# A minibinder against a GCN5-like N-acetyltransferase

The surface covered by this 93-residue minibinder comprised the target's N-terminal strand, a helix lying beside it, and an adjoining patch of sheet and loop. The target was a GCN5-like N-acetyltransferase from Natronorubrum tibetense, possibly a single domain of the full protein. All structures and binding effects described here were computed, and none is an experimental finding.

Target sequence: MVGHAVLIPYDDIGELATFVRPAYQAAGVSTHLIRGLLGHGVANGIDHVWLTVSRTNCIAMNLYRSAGFETTAHDRGEHEMERSL

Starting binder sequence: QKEAIAIDYGDGILIFLVLYEKEVFGKKVLHADLEEYDVKTGEFYNPGMKITKELAKVLLEDIEENEKYASNLSPRVKEAIEKAKNFFKEILN

Predicted structure:
């Protein structure tokens, strides 16, 4: 397994998390997981997605930015990132 | 409410496990649907297959191994992963 990811719905909002092996954390490898989950979200009535990520996880933060997420808040070394679907 | 787990083995196809609850005779029962996603076309290729014991074993082992690479472990993320693992364990029993 290269990795996996989850999208957890709360009405029309989804929470995203990824579980990707370090060797495959380059944006190109993990992008498919995120794009697939966002496509599923659109098909299932999700119109807004958010996540949290450590500020020291530069690879994951760059990955999420490339997938259209933007930082909207941060607290105690964590970033909250969001995008619309 | 449908929880989705996307799984990548690096072969150009994602396995989508879609979990949801149904009420059967007054009890909440967890159901799962399988979908496939072609990374090249961006389209869901959906055979509507049930999860076999062989697949449940592989997915359970691989999800447990990959948990340490979490991007976050909010209470909701932890609960979602435990729900999926318990679903696979029930299939195996």
């Amino acid at each position: 397994m290269v990795g996996h990811a989850v999208l957890i719905p709360y009405d029309d909002i989804g929470e995203l998390a990824t579980f990707v092996r370090p060797a495959y954390q380059a944006a190109g490898v993990s992008t498919h997981l995120i794009r697939g989950l966002l496509g599923h979200g659109v098909a299932n009535g999700i119109d807004h997605v958010w996540l949290t990520v450590s500020r020291t996880n530069c690879i994951a933060m760059n990955l999420y930015r490339s997938a259209g997420f933007e930082t909207t808040a941060h607290d105690r070394g964590e970033h909250e990132m969001e995008r619309s679907l | 409410q449908k929880e989705a787990i996307a799984i990548d083995y690096g072969d150009g196809i994602l396995i989508f496990l879609v979990l949801y609850e149904k009420e059967v005779f007054g009890k909440k029962v967890l159901h799962a649907d399988l979908e496939e996603y072609d990374v090249k076309t961006g389209e869901f290729y959906n055979p509507g297959m049930k999860i076999t014991k062989e697949l449940a074993k592989v997915l359970l082992e691989d999800i447990e191994e990959n948990e340490k690479y979490a991007s976050n472990l909010s209470p909701r993320v932890k609960e979602a992963i435990e729900k999926a693992k318990n679903f696979f364990k029930e299939i195996l029993n």

In the starting model, the binder's first strand paired through backbone hydrogen bonds with target V2, G3, A5 and L7. The binder's sheet lay against the target helix from H32 to H40, while its two helices and their connecting loop covered target H4, I8, E15 to P22, and T52. Each round applied binder substitutions to the best design so far and was judged against it.

## The first helix and the loop after it

Round 1 introduced L59T/N66Y/N72Q, and predicted affinity was higher. In the binder's first helix, N66 had contacted target M1 and H4 and hydrogen-bonded to R21 and the F19 backbone. Y66 spread across target M1 to H4, F19 and R21, and hydrogen-bonded to the M1 backbone. In the loop, Q72 kept a hydrogen bond to the target L16 backbone, gave up one to T52, and rested on E15, A17 and T52. Binder position 59 had no persistent contact before or after. Broader coverage might have helped, but the substitutions were not separated, and all were carried forward.

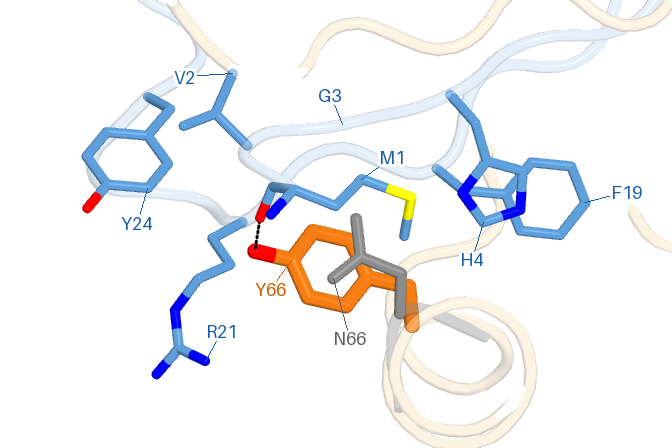
N66Y is shown with target M1 to H4, F19 and R21, with the old side chain gray, the new one orange and target residues blue. Dashes in these pictures mark polar contacts in a single prediction; the text counts only contacts that most of the models share.

In round 2, I63H/Y66W/Q72V was strongly disfavored by the calculation, and no reliable complex emerged. Binder I63 and Y66 had both covered target M1 and H4. A polar histidine beside a bulkier tryptophan may have fitted poorly there, although the change at binder Q72 could also have contributed.

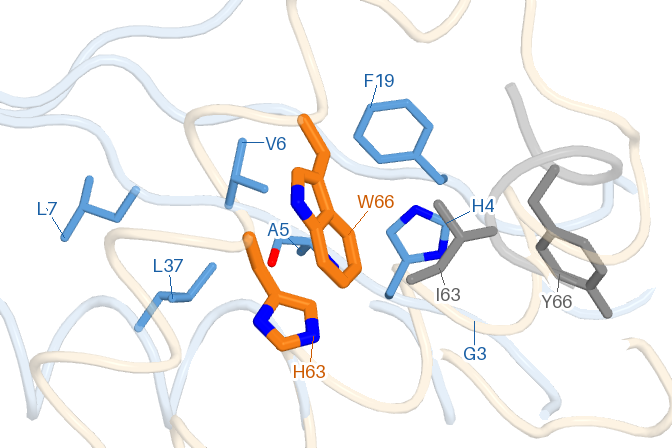
Y66W and I63H are shown near target G3, H4, V6 and F19, with the variant laid onto the earlier design's pose.

## The paired strand and the target helix

The round 3 variant, Q1E/F16I/Y37F, was predicted to bind more weakly. Binder E1 retained the hydrogen bond to the target D11 backbone but brought a negative charge close to that aspartate. On the binder's second strand, F16 had spanned target G36, L37 and H40, whereas I16 reached only G36. Binder F37 kept the tyrosine's contact with target G36 and added R35. Charge repulsion and thinner coverage of the helix were both plausible costs.

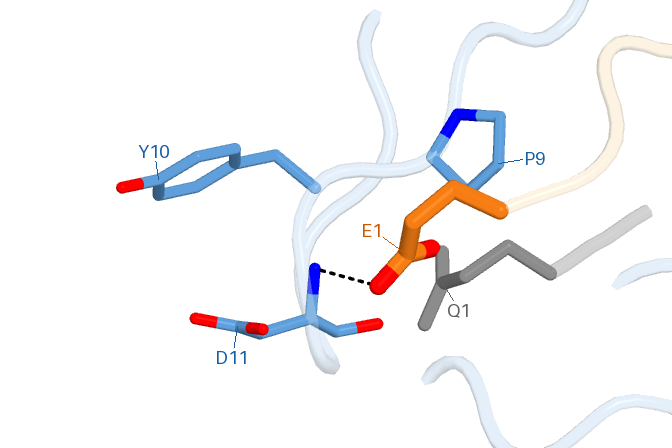
Q1E is shown beside target P9, Y10 and D11.

Round 4 tested K2E/A4F/F44L, which underperformed badly in silico and could not be placed with confidence. Binder A4 had paired with the target L7 backbone while its methyl group met H40, so a phenyl ring probably lacked room. The variant also reversed the charge of binder K2, which had only grazed the target, and removed the F44 ring from target G39 and H40.

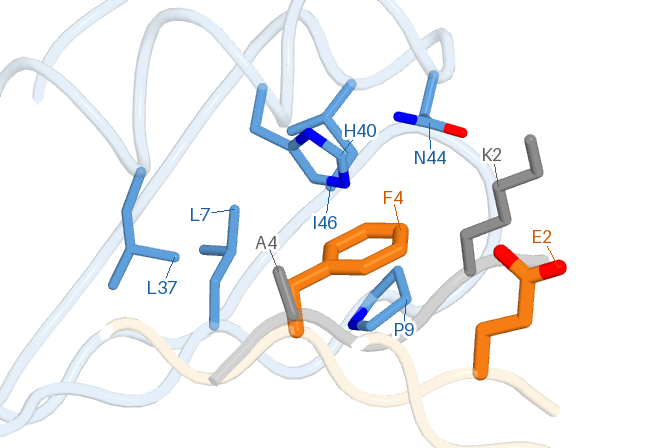
A4F and K2E are shown with target L7, P9, L37, H40 and N44.

With A4K/D8I in round 5, the predicted effect was strongly negative, again without a dependable binding geometry. Both binder positions had supplied backbone hydrogen bonds to the target strand, A4 to L7 and D8 to V2 and G3. A long lysine or a branched isoleucine may have kept the strands from closing together. This second large replacement for A4 suggested restricted space, though neither was tested alone.

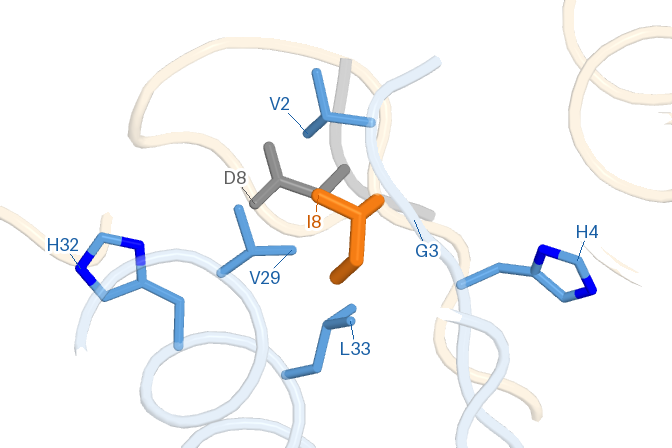
D8I is shown near target V2, G3, V29 and L33, with the variant laid onto the earlier design's pose.

## Around target F19 and R21

F44H/Y69L/I81V lowered predicted affinity in round 6. Binder H44 did not maintain the phenylalanine's contacts with target G39 and H40, and L69 lost the tyrosine's contacts with target V20, R21 and P22. Binder V81 still touched target F19, but S71 lost its hydrogen bonds to the T18 backbone. The broad aromatic rings appeared to reach surface that their smaller replacements could not.

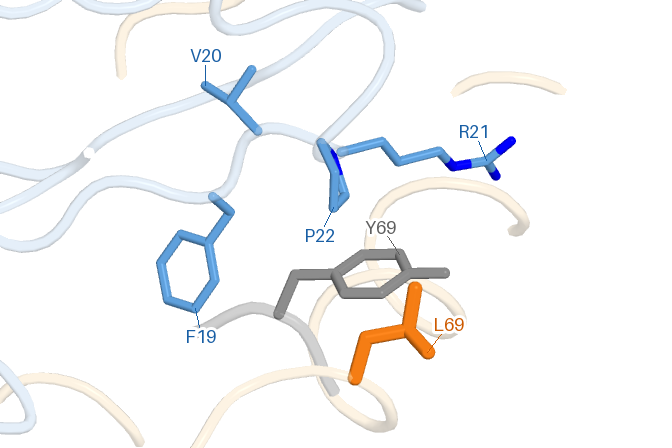
Y69L is shown with target F19, V20, R21 and P22.

Round 7 combined Y69N/V77I and was disfavored by the calculation. Like leucine, asparagine at binder position 69 made no lasting contact. In the binder's second helix, V77 had nestled among target V6, I8, E15, A17 and F19. Isoleucine, despite its extra carbon, lost I8 and F19, suggesting that shape mattered here as well as hydrophobicity.

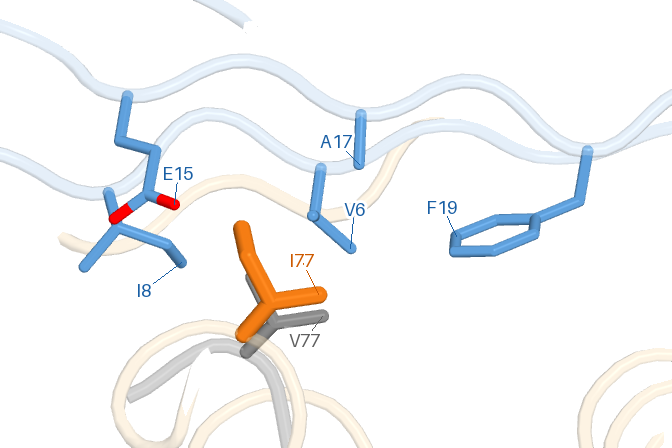
V77I is shown among target V6, I8, E15, A17 and F19.

In round 8, F16Y/Y37E/Y66F was predicted to bind much more weakly. Binder Y16 kept target G36 and L37 but lost H40, E37 only skimmed target G36, and binder F44 came away from the same helix. Glycine leaves a flat patch on a helix, which probably suited a ring better than a carboxylate. Binder F66 also lost the hydrogen bond to the target M1 backbone and the contacts with V2 and G3, while adding V20.

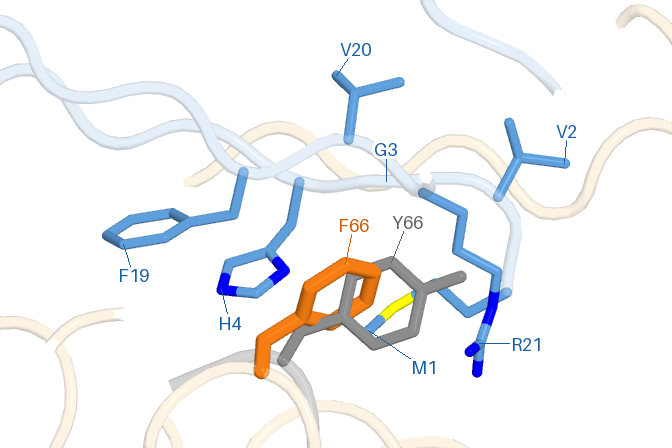
Y66F is shown with target M1 to H4 and F19 to R21.

Round 9 restored two starting residues with Y66N/Q72N, and predicted affinity was essentially unchanged. Binder N66 touched target H4 and hydrogen-bonded to R21, while N72 scarcely reached target T52. The contacts did not explain why this smaller footprint did as well. Since only L59T now differed from the start, the round 1 gain could not safely be credited to the larger side chains. The round 1 design remained the best design so far.

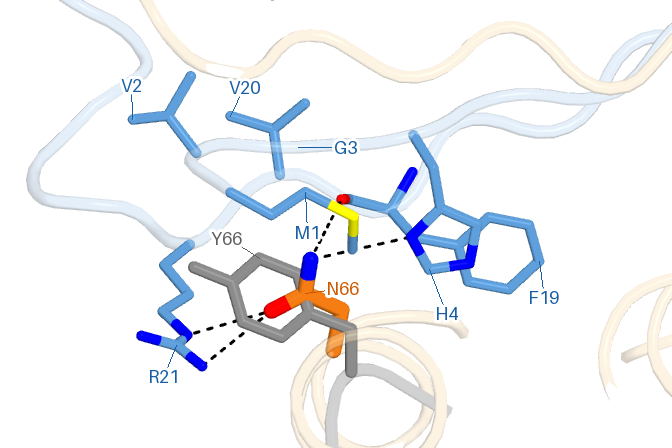
Y66N is shown with target M1 to H4, F19 and R21.

## The strand edge and the second helix

E3R/V18M, in round 10, had a large negative predicted effect and yielded no trustworthy complex. Binder E3 had lain against target I8 and P9, and binder V18 against target H40. Longer side chains may have crowded the strand pairing, but their separate effects were unknown.

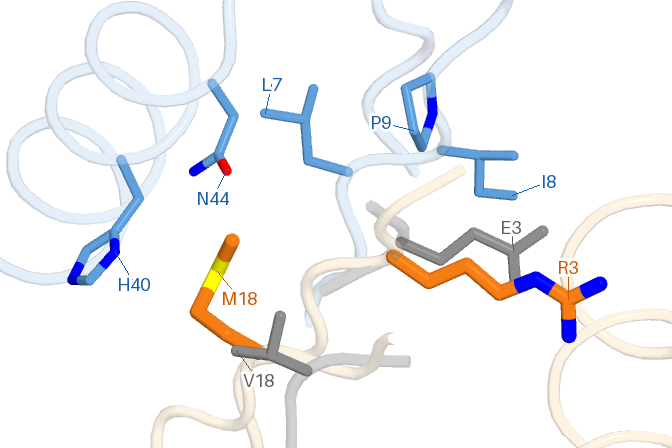
E3R and V18M are shown near target I8, P9, H40 and N44.

Round 11 brought Q72W/R76I/A80Y, and predicted affinity was far lower. Binder W72 touched target T52 and E78 but lost the glutamine's contacts with E15, L16 and A17. Binder I76 stayed on target I8, as arginine had. Binder Y80 extended the alanine's contact with target I8 to V6 and F19 and hydrogen-bonded to H4. Meanwhile, binder D62 and I63 lost interactions with target M1, so the added bulk may have shifted the binder out of its earlier fit.

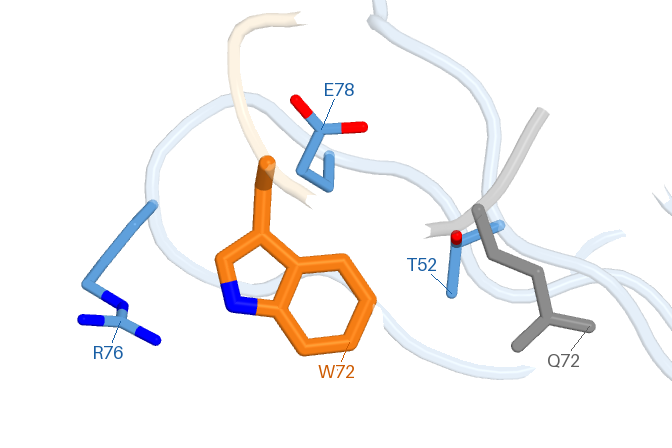
Q72W is shown with target T52, R76 and E78, with the old binder laid onto the new pose.

The calculation strongly disfavored E65Y/L73P/R76L in round 12 and left the binder's placement uncertain. The substitutions removed the salt bridge from binder E65 to target R21 and replaced side chains touching target F19 and I8. That bridge had been lost without penalty in round 9, so distortion of the binder loop by proline was perhaps the likelier cause.

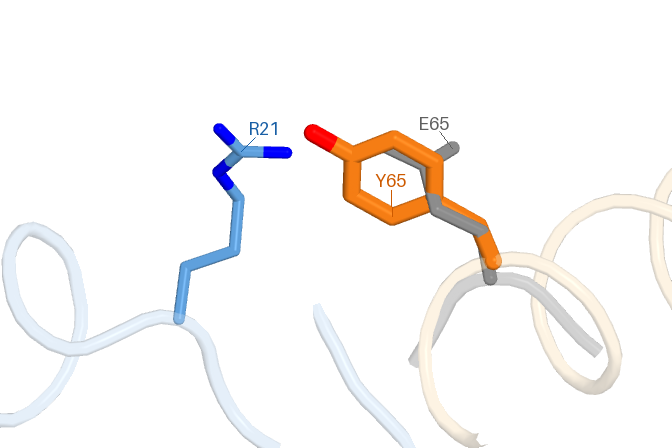
E65Y is shown beside target R21, with the variant laid onto the earlier design's pose.

Round 13, E3K/I5W/S71Y, underperformed by a wide margin in silico, with no convincing pose. Binder E3 and I5 had rested on target I8, P9 and V6, and binder S71 had hydrogen-bonded to the target T18 backbone. Large rings may have obstructed these close approaches, and the charge at binder position 3 was again reversed.

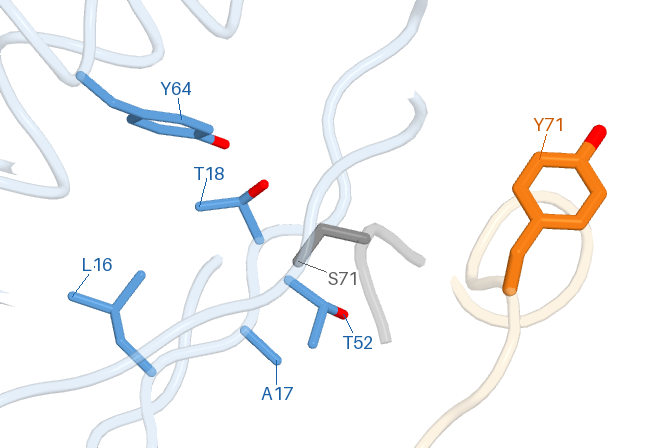
S71Y is shown near target A17, T18, T52 and Y64, with the variant laid onto the earlier design's pose.

For Q72K/V77D in round 14, the prediction was much weaker binding. Binder K72 held no consistent contact, and D77 kept only a glancing touch on target A17 out of the valine's whole pocket. An aspartate there would face nonpolar side chains and the like charge of target E15, a probable reason for its withdrawal.

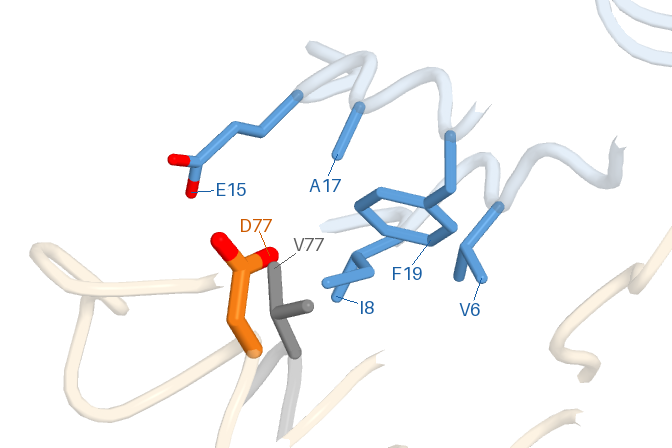
V77D is shown with target V6, I8, E15, A17 and F19.

In round 15, Q1H/A6Y/R76K sharply reduced predicted affinity, and the complex could not be modelled reliably. Binder A6 had paired with the target A5 backbone and pointed at L37, where tyrosine was unlikely to fit. The changes at binder Q1, near target P9 and D11, and at binder R76, on target I8, were more exposed to doubt as causes but could not be excluded.

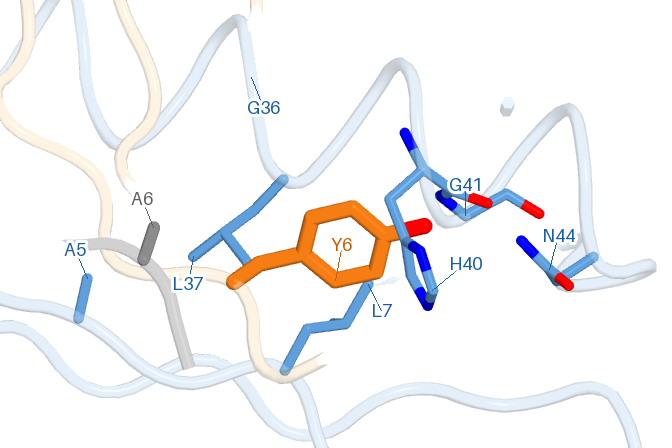
A6Y is shown near target A5, L7, L37 and H40, with the variant laid onto the earlier design's pose.

E67L/A80E was heavily disfavored by the calculation in round 16. Binder E67 had just brushed target F19, and leucine established no contact. Binder E80 still touched target I8 but placed a charge against a hydrophobic side chain, which may have been costly. Contacts with target P9, G39 and M1 also thinned elsewhere.

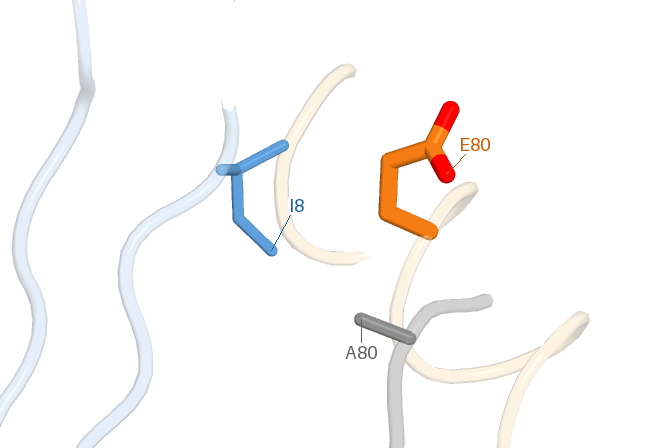
A80E is shown against target I8.

## The loop beside target T18 and T52

Round 17 introduced S71N/Q72A, and the variant was predicted to bind more tightly. Binder S71 had engaged only target T18. N71 hydrogen-bonded to the target T18 and T52 backbones and to Y64, and lay against A17 and V53. Binder A72 gave up the glutamine's contacts with target E15, L16 and A17, keeping only T52. An amide both donates and accepts hydrogen bonds, which seemed to suit this polar site, and alanine may have left it room. Both substitutions were retained, their contributions unresolved.

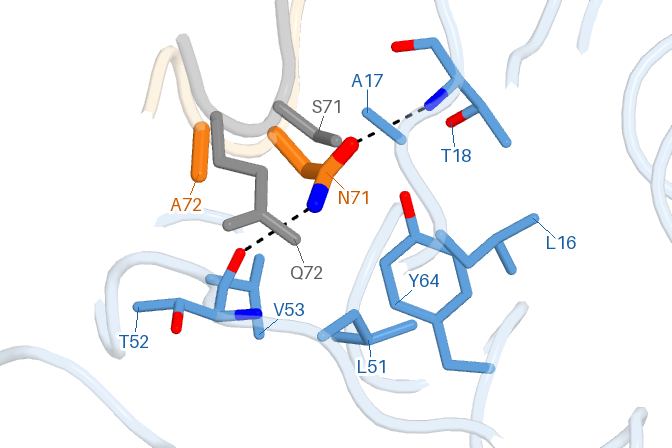
S71N and Q72A are shown with target A17, T18, T52, V53 and Y64.

## The resulting design

The round 17 design was the best overall. It carried L59T/N66Y/S71N/N72A, had a confidently modelled interface, and was predicted to bind much more tightly than the start.

Final binder sequence: QKEAIAIDYGDGILIFLVLYEKEVFGKKVLHADLEEYDVKTGEFYNPGMKITKELAKVTLEDIEEYEKYANALSPRVKEAIEKAKNFFKEILN

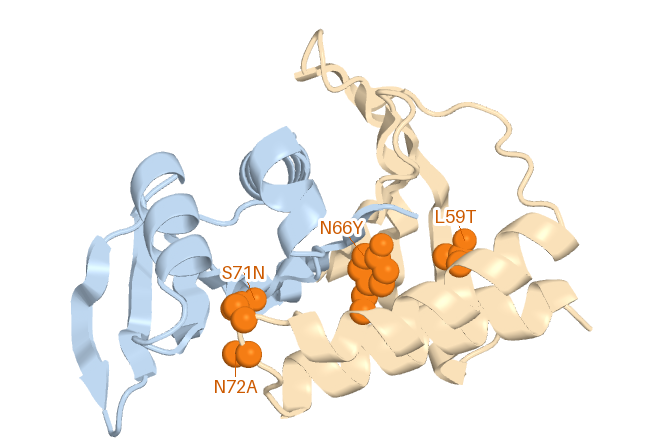
The whole final complex is shown with the target pale blue, the binder pale orange and side chains that differ from the start as orange spheres.

## What the target wants from a binder

Because substitutions came in groups, these preferences are inferences. The predictions favored close backbone pairing with the target's N-terminal strand, with alanine at binder positions 4 and 6 and with E3, I5 and D8 retained. They favored aromatic side chains at binder positions 16, 37 and 44 over the target helix from G36 to H40, and tyrosine at 69 over target V20 to P22. Binder position 66 accepted tyrosine or asparagine.

On the hydrophobic patch of target V6, I8, A17 and F19, the calculations favored compact nonpolar residues, namely binder V77 and A80. In the binder loop, they favored asparagine at 71 with alanine at 72, reaching target T18, T52 and Y64. They disfavored variants with bulk along the paired strand, large rings or proline in that loop, or acidic side chains against the hydrophobic patch or beside target D11.